# An antibody Fv against inosine/xanthosine triphosphatase

The target was an inosine/xanthosine triphosphatase from Candidatus Uhrbacteria, possibly a single domain of the protein.

Target sequence: MAVNVKQRPSCKALFSLGSKSPQKFLALYQALQELPIDPDGRIETIDTDSRVNTQPFGHEETLLGARNRAIAAKVFRPGSIAIGIESGIFKIENGYEDRAIVVACLGDLEFVETSAGLALPMDIVEQARLLGFENTTFGQVLAASHPEVDHRDPHRFLTDGKTSRIDLLVPPLLTVLRQTLAFKPRRNLPQV

Starting Fv: VH: EVQLQQSGVELVRAGSSVKMSCKASGYNFTKAKINWVKQRPGQGLEWIGYNRPSTGSTTYNEKFKGKTTLTVDKSSNTAYMQLRSLTSEDSAVYFCARFSISSYSILGDYWGQGTTLTVSS VL: DIQMTQIPSSLSASLGDRVSISCRASQDIESRLNWYQQKPDGTIKLLIYFADYLQSGVPSRFSGSGSGTDYSLTISNLEQEDIATYFCQQKTFGPTTFGGGTKLEIK

The predicted pose of the binder on its target:
């Protein structure tokens, strides 16, 4: 389903991110610097609807959410490299992990990568399930019992401050960006 | 520990030039931009531009393009700002600041102590 | 260029008070706004980034809020060390710009 988005005539961004999330923006910003590409003035963020549950569960739902955001961003800015990012809960042999799926679009090309997993406490996942994945994330459940937790980045709490959500997003972003840029000449792109 | 150490107080005559420095330590100098900011009493803060230590290139605020030259020396982890054709309007404190890609800070997370420039007629 | 209007220009309050400083942008800056503290000795440190994210090592009595064009910094339970000038800064497209500053004094 196409997203009806108003065009912004003065924007010259090379990259369009299908999210207003500061965490996703900062991850894309950091990934571009590591390529390196100067990200200043090159990223437009677009408010998009993933059209999946607030807490995606499993690969199919998480991928669909990321893809919907990337496509909506592509529709808004057709000439840009459009990025969609969605995190979900993934079942593994002995529990659950949080993983993100990153989708990059350039014209008709699509590149997909999945982040490393971060193990989740089973009781937190089951509590979020009982409250309903439509409206409840594991981060919100965790923050309800641990007020020091930022529900937008519970990863720092779960890793004793060692790994943030941004840290997990940068590697898959680098991968899809390198793949995308192989199909787009990088001449005259300013480096950091 | 990240540190930005700026050069000392400058007292110079109008019409001359001055070059001030910002020495970085405690991080990989090439992974972050060095921004320069001017502060005059009562005027607040103005962004001048930044060095890109990785390439040695610069970006300038258009207001300062004819006034300033920004350079880097990667071997000494030092960024430089030169001001030319000095007038009393150039009397200010000048700061350098690191623009880092740390998890939650993309602008000015560490600042030098400032270099005070006084331009005499 | 995006103009940042910061109000008030100065503020006097008592220890333990709660104060707020306003920052308005001339156009939507998408919460790409930072708050800085400049101590009387001239040193500057980052307090808040992306409108409401607290920088590591900054006391929780500092908080940020706002969206679009209107933003604020709130300092609760004022302490002596909070004597400073506070600046907002935006970074979206074009040159980064700062608010005019708010000088905070404690009675």
């Amino acid at each position: 389903m196409a997203v009806n988005v108003k065009q912004r005539p003065s924007c010259k961004a090379l990259f369009s991110l299908g999210s207003k999330s500061p965490q996703k923006f900062l991850a894309l910003y950091q990934a571009l610097q590591e390529l390196p590409i100067d990200p200043d003035g090159r990223i437009e963020t677009i408010d998009t609807d993933s059209r999946v549950n607030t807490q995606p569960f499993g690969h199919e739902e998480t991928l669909l959410g990321a893809r919907n955001r990337a496509i909506a961003a592509k529709v808004f800015r057709p000439g840009s490299i459009a990025i969609g990012i969605e995190s979900g809960i993934f079942k593994i042999e002995n529990g659950y992990e949080d993983r993100a799926i990153v989708v990059a679009c350039l014209g008709d090309l699509e590149f997909v990568e999945t982040s490393a997993g971060l193990a989740l406490p089973m009781d937190i996942v089951e509590q979020a399930r009982l409250l309903g994945f439509e409206n409840t994330t594991f981060g919100q459940v965790l923050a309800a019992s641990h007020p020091e937790v930022d529900h937008r980045d519970p990863h720092r709490f779960l890793t004793d401050g060692k790994t943030s959500r941004i840290d997990l997003l940068v590697p898959p972003l680098l991968t899809v960006l390198r793949q995308t840029l192989a199909f787009k000449p990088r001449r005259n792109l300013p480096q950091v | 520990e990240v540190q930005l150490q700026q050069s000392g107080v400058e007292l110079v005559r109008a019409g001359s030039s001055v070059k001030m420095s910002c020495k970085a330590s405690g991080y990989n100098f090439t992974k972050a931009k060095i921004n320069w900011v001017k502060q005059r009493p009562g005027q607040g803060l103005e962004w001048i531009g930044y060095n890109r230590p990785s390439t040695g290139s610069t970006t300038y605020n258009e207001k300062f393009k004819g006034k300033t030259t920004l350079t880097v020396d990667k071997s000494s982890n030092t960024a430089y700002m030169q001001l030319r054709s000095l007038t009393s309007e150039d009397s200010a404190v000048y700061f350098c600041a690191r623009f880092s890609i740390s998890s939650y800070s993309i602008l000015g997370d560490y600042w030098g102590q400032g270099t005070t420039l006084t331009v005499s007629s | 260029d995006i103009q940042m209007t910061q109000i008030p220009s100065s503020l006097s309050a008592s220890l333990g008070d709660r104060v707020s400083i306003s920052c308005r942008a001339s156009q939507d800056i998408e919460s790409r706004l930072n708050w800085y503290q400049q101590k009387p000795d001239g040193t500057i440190k980052l307090l808040i980034y992306f409108a409401d994210y607290l920088q590591s090592g900054v006391p929780s009595r500092f908080s940020g809020s706002g969206s679009g064009t209107d933003y604020s910094l709130t300092i609760s339970n004022l302490e002596q060390e909070d004597i400073a000038t506070y600046f907002c800064q935006q970074k979206t497209f074009g040159p980064t710009t700062f608010g005019g500053g708010t000088k905070l004094e404690i009675k």

The site centered on a target helix bearing Pro22, Phe25, Leu26, Tyr29 and Gln30, followed by an acidic loop containing Asp38 and Asp40. In the starting model, light-chain Phe50 and heavy-chain Ile101 lay against the helix, while heavy-chain Lys33 and Tyr50 engaged the loop. Light-chain Glu30 and Asp52 paired with target Lys20 and Arg152, respectively.

All structures and binding outcomes here were computed, not measured. Each step was compared with the baseline, the best design up to that point. Residues are numbered sequentially along each chain, not by an antibody convention.

## 1. Light-chain Y49K/F50V

The light-chain pair Y49K/F50V gave a poorer predicted binder. Framework Tyr49 had grazed target Leu26, and Phe50 in CDR-L2 had covered Pro22, Phe25 and Leu26. The variant had no reliable pose. A charge beside this nonpolar patch, a smaller side chain over it, or both may have been responsible.

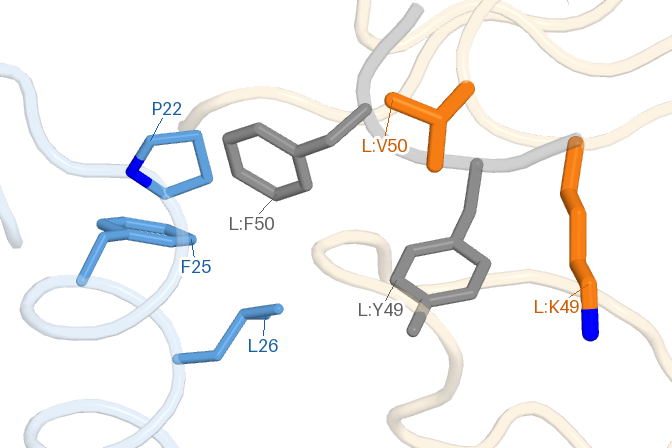
Light-chain Y49K/F50V near target Pro22, Phe25 and Leu26, with old side chains gray, new ones orange and target residues blue. Throughout, dashed lines are the polar contacts of just the one model drawn; only those that persist from model to model count as bonds in the text.

## 2. Heavy-chain S103F

With S103F in heavy-chain CDR-H3, the design was a poorer predicted binder. The serine had only brushed target Ser164 and Asp167. The loop may have lacked room for a ring, but the variant could not be placed with enough confidence to tell.

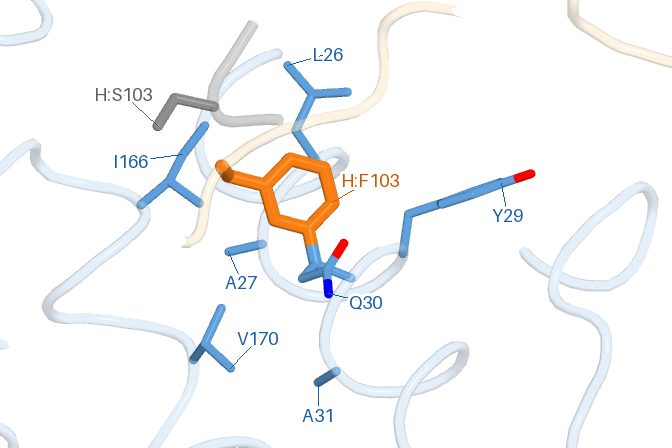
Heavy-chain S103F with target residues including Leu26, Tyr29, Gln30 and Ile166.

## 3. Heavy-chain R52K

Heavy-chain R52K, in CDR-H2, also produced a poorer predicted binder. The arginine had made marginal contact with target Asp38 and Val192. Lysine preserved the charge but yielded no dependable pose, leaving the decline unexplained.

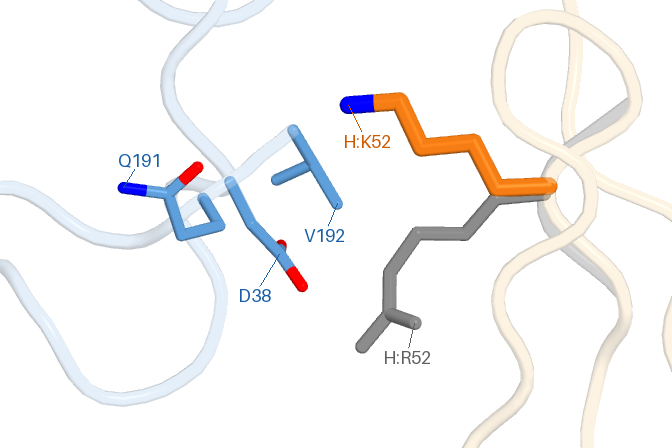
Heavy-chain R52K beside target Asp38, Gln191 and Val192.

## 4. Heavy-chain S54Y and light-chain F50L

Combining heavy-chain S54Y with light-chain F50L made a far poorer predicted binder. Ser54 in CDR-H2 had lacked a steady contact, whereas Phe50 had covered the helix's nonpolar patch. Leucine is hydrophobic but has no broad, flat face, so it may have served less well. With an uncertain pose and two substitutions, the cause could not be assigned.

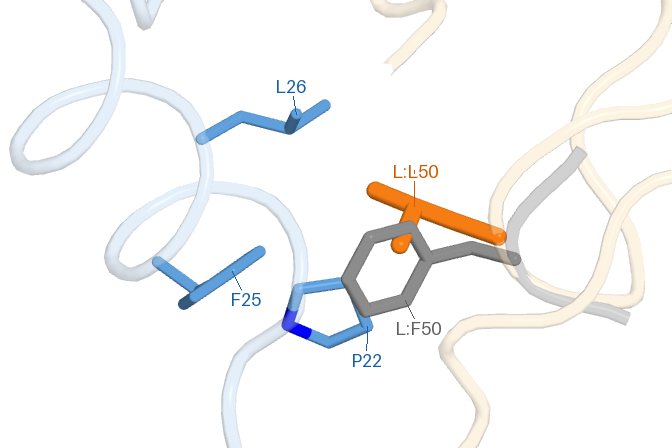
Light-chain F50L near target Pro22, Phe25 and Leu26.

## 5. Heavy-chain R52F

The heavy-chain substitution R52F gave a far better predicted binder, which became the baseline. Where arginine had hardly reached the target, phenylalanine packed against Gln33, Pro36 and Asp38. Aromatic rings sit well on proline, and this spot apparently valued a nonpolar surface over a positive charge, despite the nearby aspartate.

The pose shifted, bringing heavy-chain Ser54 onto target Pro36. The gain came even though heavy-chain Tyr50 lost its hydrogen bond to target Asp40, heavy-chain Ile101 left Gln30, and light-chain Phe93 left Gly41.

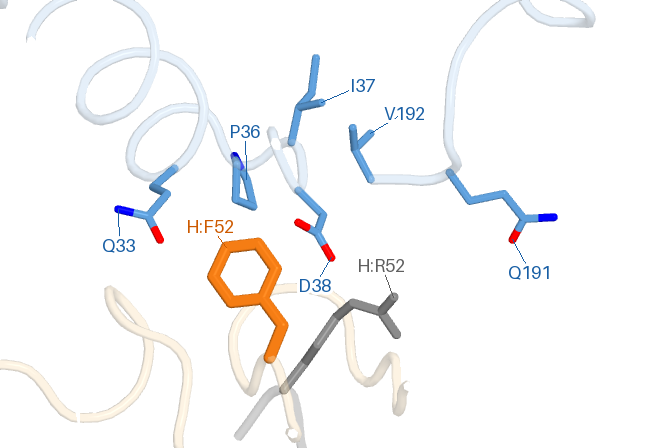
Heavy-chain R52F with target Gln33, Pro36, Ile37 and Asp38.

## 6. Heavy-chain S102R

Heavy-chain S102R left predicted binding about the same and was not kept. The CDR-H3 serine had hydrogen-bonded to target Gln30, which arginine merely skimmed. That bond seemed to contribute little.

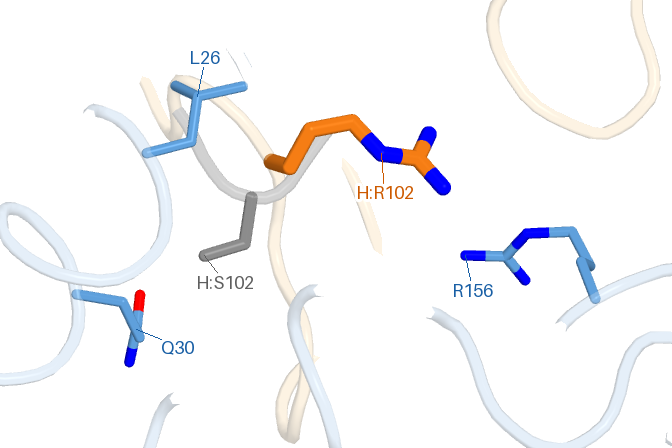
Heavy-chain S102R near target Leu26, Gln30 and Arg156.

## 7. Light-chain G94R

After G94R in light-chain CDR-L3, the design was a comparable predicted binder, and the baseline stood. Neither glycine nor arginine touched the target consistently, so the added charge apparently found no partner.

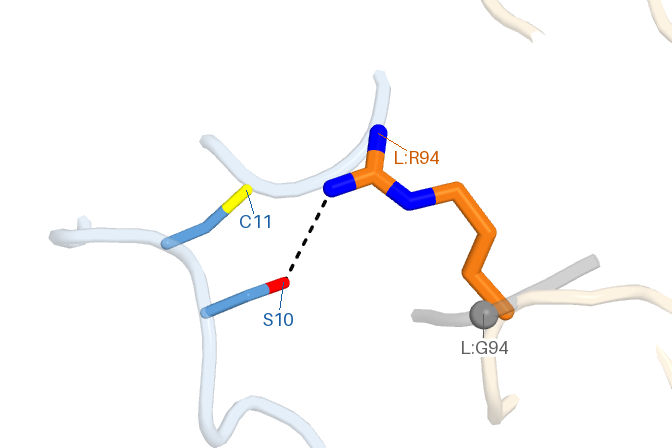
Light-chain G94R with target Ser10 and Cys11.

## 8. Heavy-chain T55S

Heavy-chain T55S made no appreciable difference to predicted binding and was set aside. The CDR-H2 threonine had rested on target Pro36, while serine rested on Val192. One small contact may simply have offset the other.

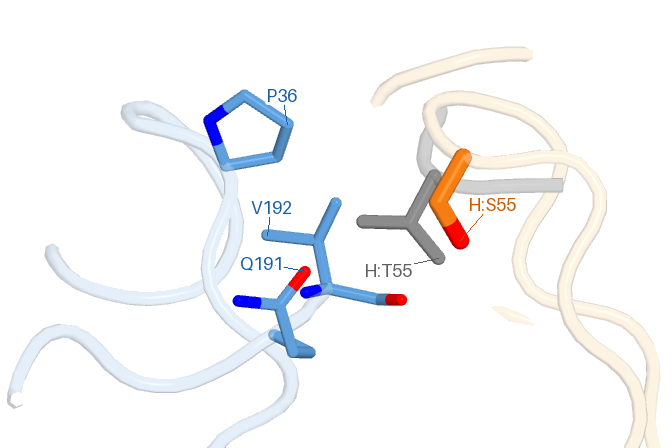
Heavy-chain T55S near target Pro36, Gln191 and Val192.

## 9. Light-chain Y49L

A poorer predicted binder resulted from light-chain Y49L. Both tyrosine and leucine packed against target Leu26, so the contacts did not explain the loss. The ring may have filled the space better or supported the adjacent CDR-L2.

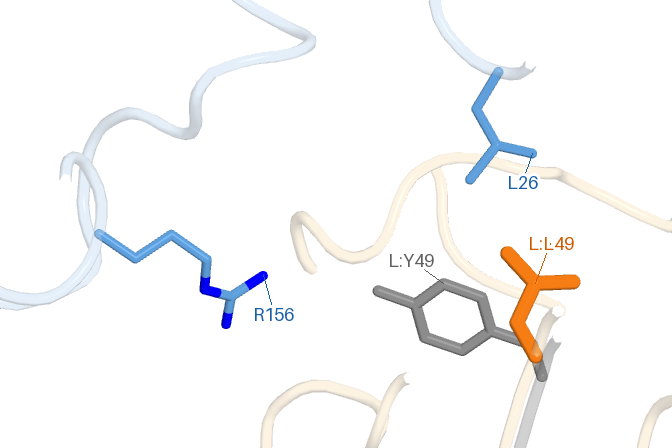
Light-chain Y49L beside target Leu26 and Arg156.

## 10. Heavy-chain Y50W

Heavy-chain Y50W, in CDR-H2, made the design a far poorer predicted binder. Tyrosine had both packed against target Asp38 and hydrogen-bonded to it, but tryptophan retained only the packing. As the pose moved, heavy-chain Phe52 lost Asp38, and heavy-chain Ile101 exchanged Leu26 for Gln30. The missing hydroxyl and the bulkier ring probably both disturbed the fit at the acidic loop.

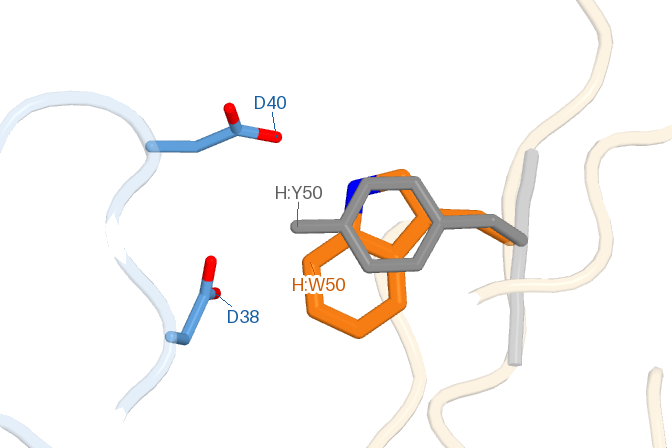
Heavy-chain Y50W with target Asp38 and Asp40.

## 11. Heavy-chain S103G and light-chain Y53F

Together, heavy-chain S103G and light-chain Y53F gave a better predicted binder, and both entered the baseline. Ser103 had made no steady contact, whereas the glycine backbone hydrogen-bonded to target Arg156 and Ser164. In CDR-L2, Phe53 kept the tyrosine's packing on target Pro22, Gln23 and Arg152.

Elsewhere in heavy-chain CDR-H3, Ile101 regained target Gln30, Tyr104 formed a hydrogen bond to Glu34, and the Ser105 backbone formed one to Asp167. Glycine may have let the loop settle closer, consistent with the result for phenylalanine in step 2, although neither substitution was tested alone.

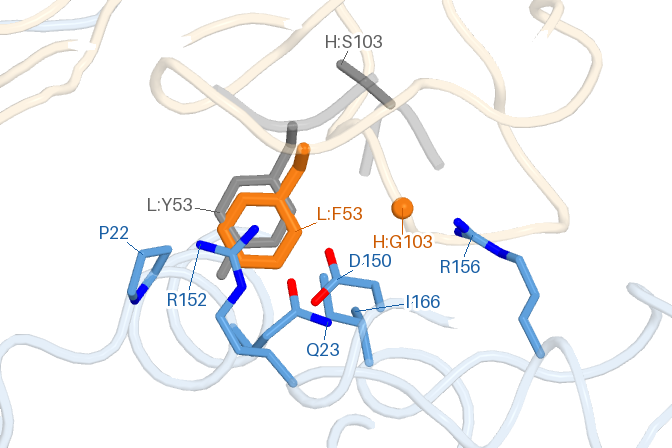
Light-chain Y53F and heavy-chain S103G with target Pro22, Gln23, Arg152, Arg156 and Ile166.

## 12. Heavy-chain I106G and light-chain K91R

Heavy-chain I106G with light-chain K91R yielded a better predicted binder, and the pair was carried forward. Neither position, in CDR-H3 and CDR-L3 respectively, held a steady target contact before or after. The pose shifted, and light-chain Glu30 recovered a hydrogen bond to target Thr45. The benefit was probably indirect, perhaps through loop shape, and could not be credited to either substitution.

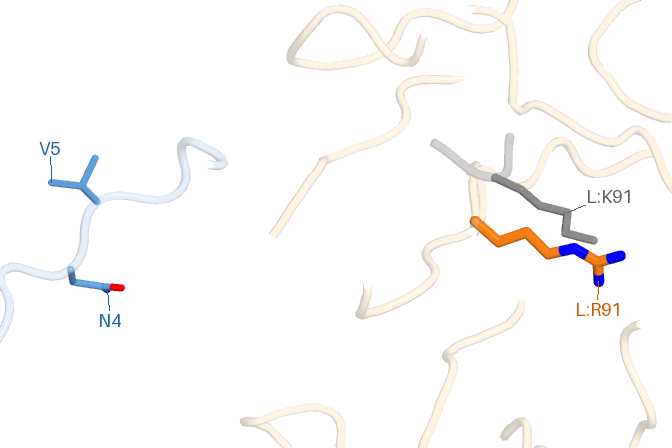
Light-chain K91R with target Asn4 and Val5.

## 13. Light-chain T92R

The light-chain T92R variant was a similar predicted binder and did not displace the baseline. The CDR-L3 threonine had packed on target Phe25 and Tyr29 and shared a backbone hydrogen bond with Gly41. Arginine kept none of this, and the bond from light-chain Glu30 to target Thr45 disappeared too. The contacts did not explain why these losses cost so little.

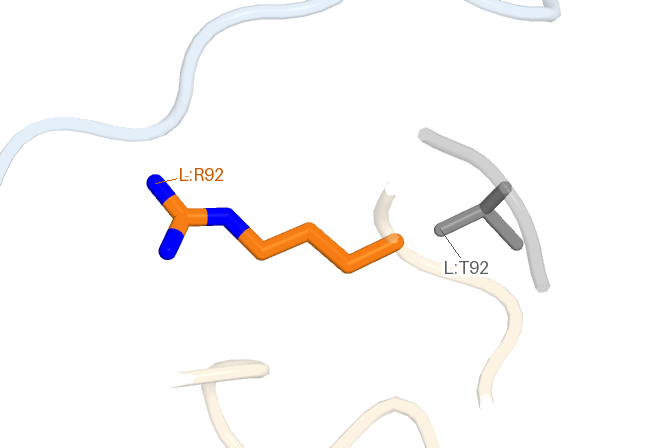
Light-chain T92R, with the old binder laid onto the new pose and no target residue close enough to draw.

## 14. Heavy-chain F52Y and light-chain G94R

Pairing heavy-chain F52Y with light-chain G94R produced a far poorer predicted binder. Tyr52 hydrogen-bonded to the backbone of target Gln33 and still met Asp38, but gave up the phenylalanine's packing on Gln33 and Pro36. Gly94 had only skirted the target, while Arg94 formed a salt bridge with Asp40 and a backbone hydrogen bond to Gln7.

In the shifted pose, heavy-chain Tyr50 no longer packed on target Asp38, and light-chain Glu30 lost its bond to Thr45. The new polar contacts apparently failed to repay these losses. The earlier neutrality of G94R cast suspicion on the tyrosine hydroxyl, but that test had used a different baseline.

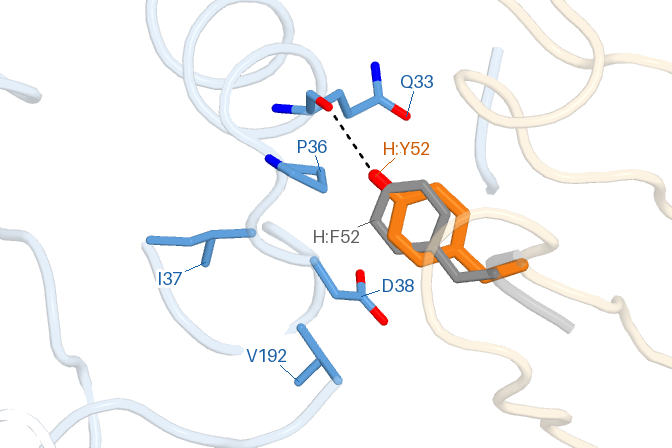
Heavy-chain F52Y beside target Gln33, Pro36, Ile37 and Asp38.

## The resulting design

The best design came from step 12 and carried heavy-chain R52F/S103G/I106G and light-chain Y53F/K91R. It was a far better predicted binder than the starting Fv, with a confidently modelled interface.

Final Fv: VH: EVQLQQSGVELVRAGSSVKMSCKASGYNFTKAKINWVKQRPGQGLEWIGYNFPSTGSTTYNEKFKGKTTLTVDKSSNTAYMQLRSLTSEDSAVYFCARFSISGYSGLGDYWGQGTTLTVSS VL: DIQMTQIPSSLSASLGDRVSISCRASQDIESRLNWYQQKPDGTIKLLIYFADFLQSGVPSRFSGSGSGTDYSLTISNLEQEDIATYFCQQRTFGPTTFGGGTKLEIK

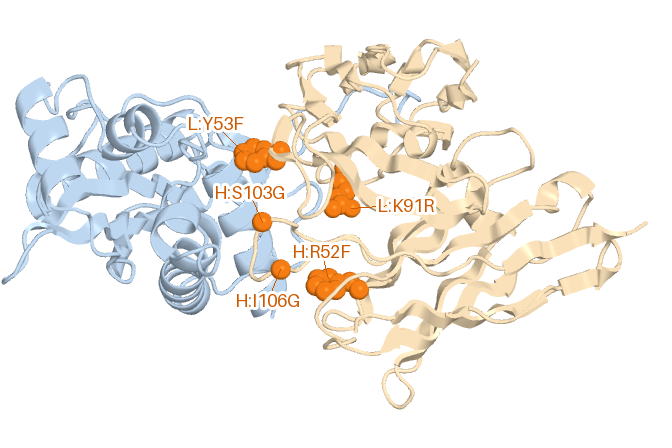
The whole final complex, with the target pale blue, the binder pale orange and side chains that differ from the start as orange spheres.

## What this target wants from a binder

At the acidic loop, the predictions favored heavy-chain Phe52 against target Gln33, Pro36 and Asp38, the clearest single gain. They also favored heavy-chain Tyr50, with its hydrogen bond to Asp38. Heavy-chain Lys33 bridged Asp38 and Asp40 but was never varied.

Along the helix, they favored aromatic side chains: light-chain Tyr49 on target Leu26 and, on less direct evidence, light-chain Phe50 over Pro22, Phe25 and Leu26. Light-chain Phe53 and heavy-chain Ile101 extended this cover, flanked by untested salt bridges from light-chain Glu30 and Asp52. In CDR-H3, the favored design had glycines at 103 and 106, with heavy-chain Tyr104 and Ser105 meeting the target around Asp167.

The predictions argued against tryptophan at heavy-chain 50, phenylalanine at heavy-chain 103, a basic residue or possibly tyrosine at heavy-chain 52, and replacing the light-chain rings at 49 and probably 50. Arginine added alone at heavy-chain 102 or light-chain 92 or 94 brought no predicted benefit.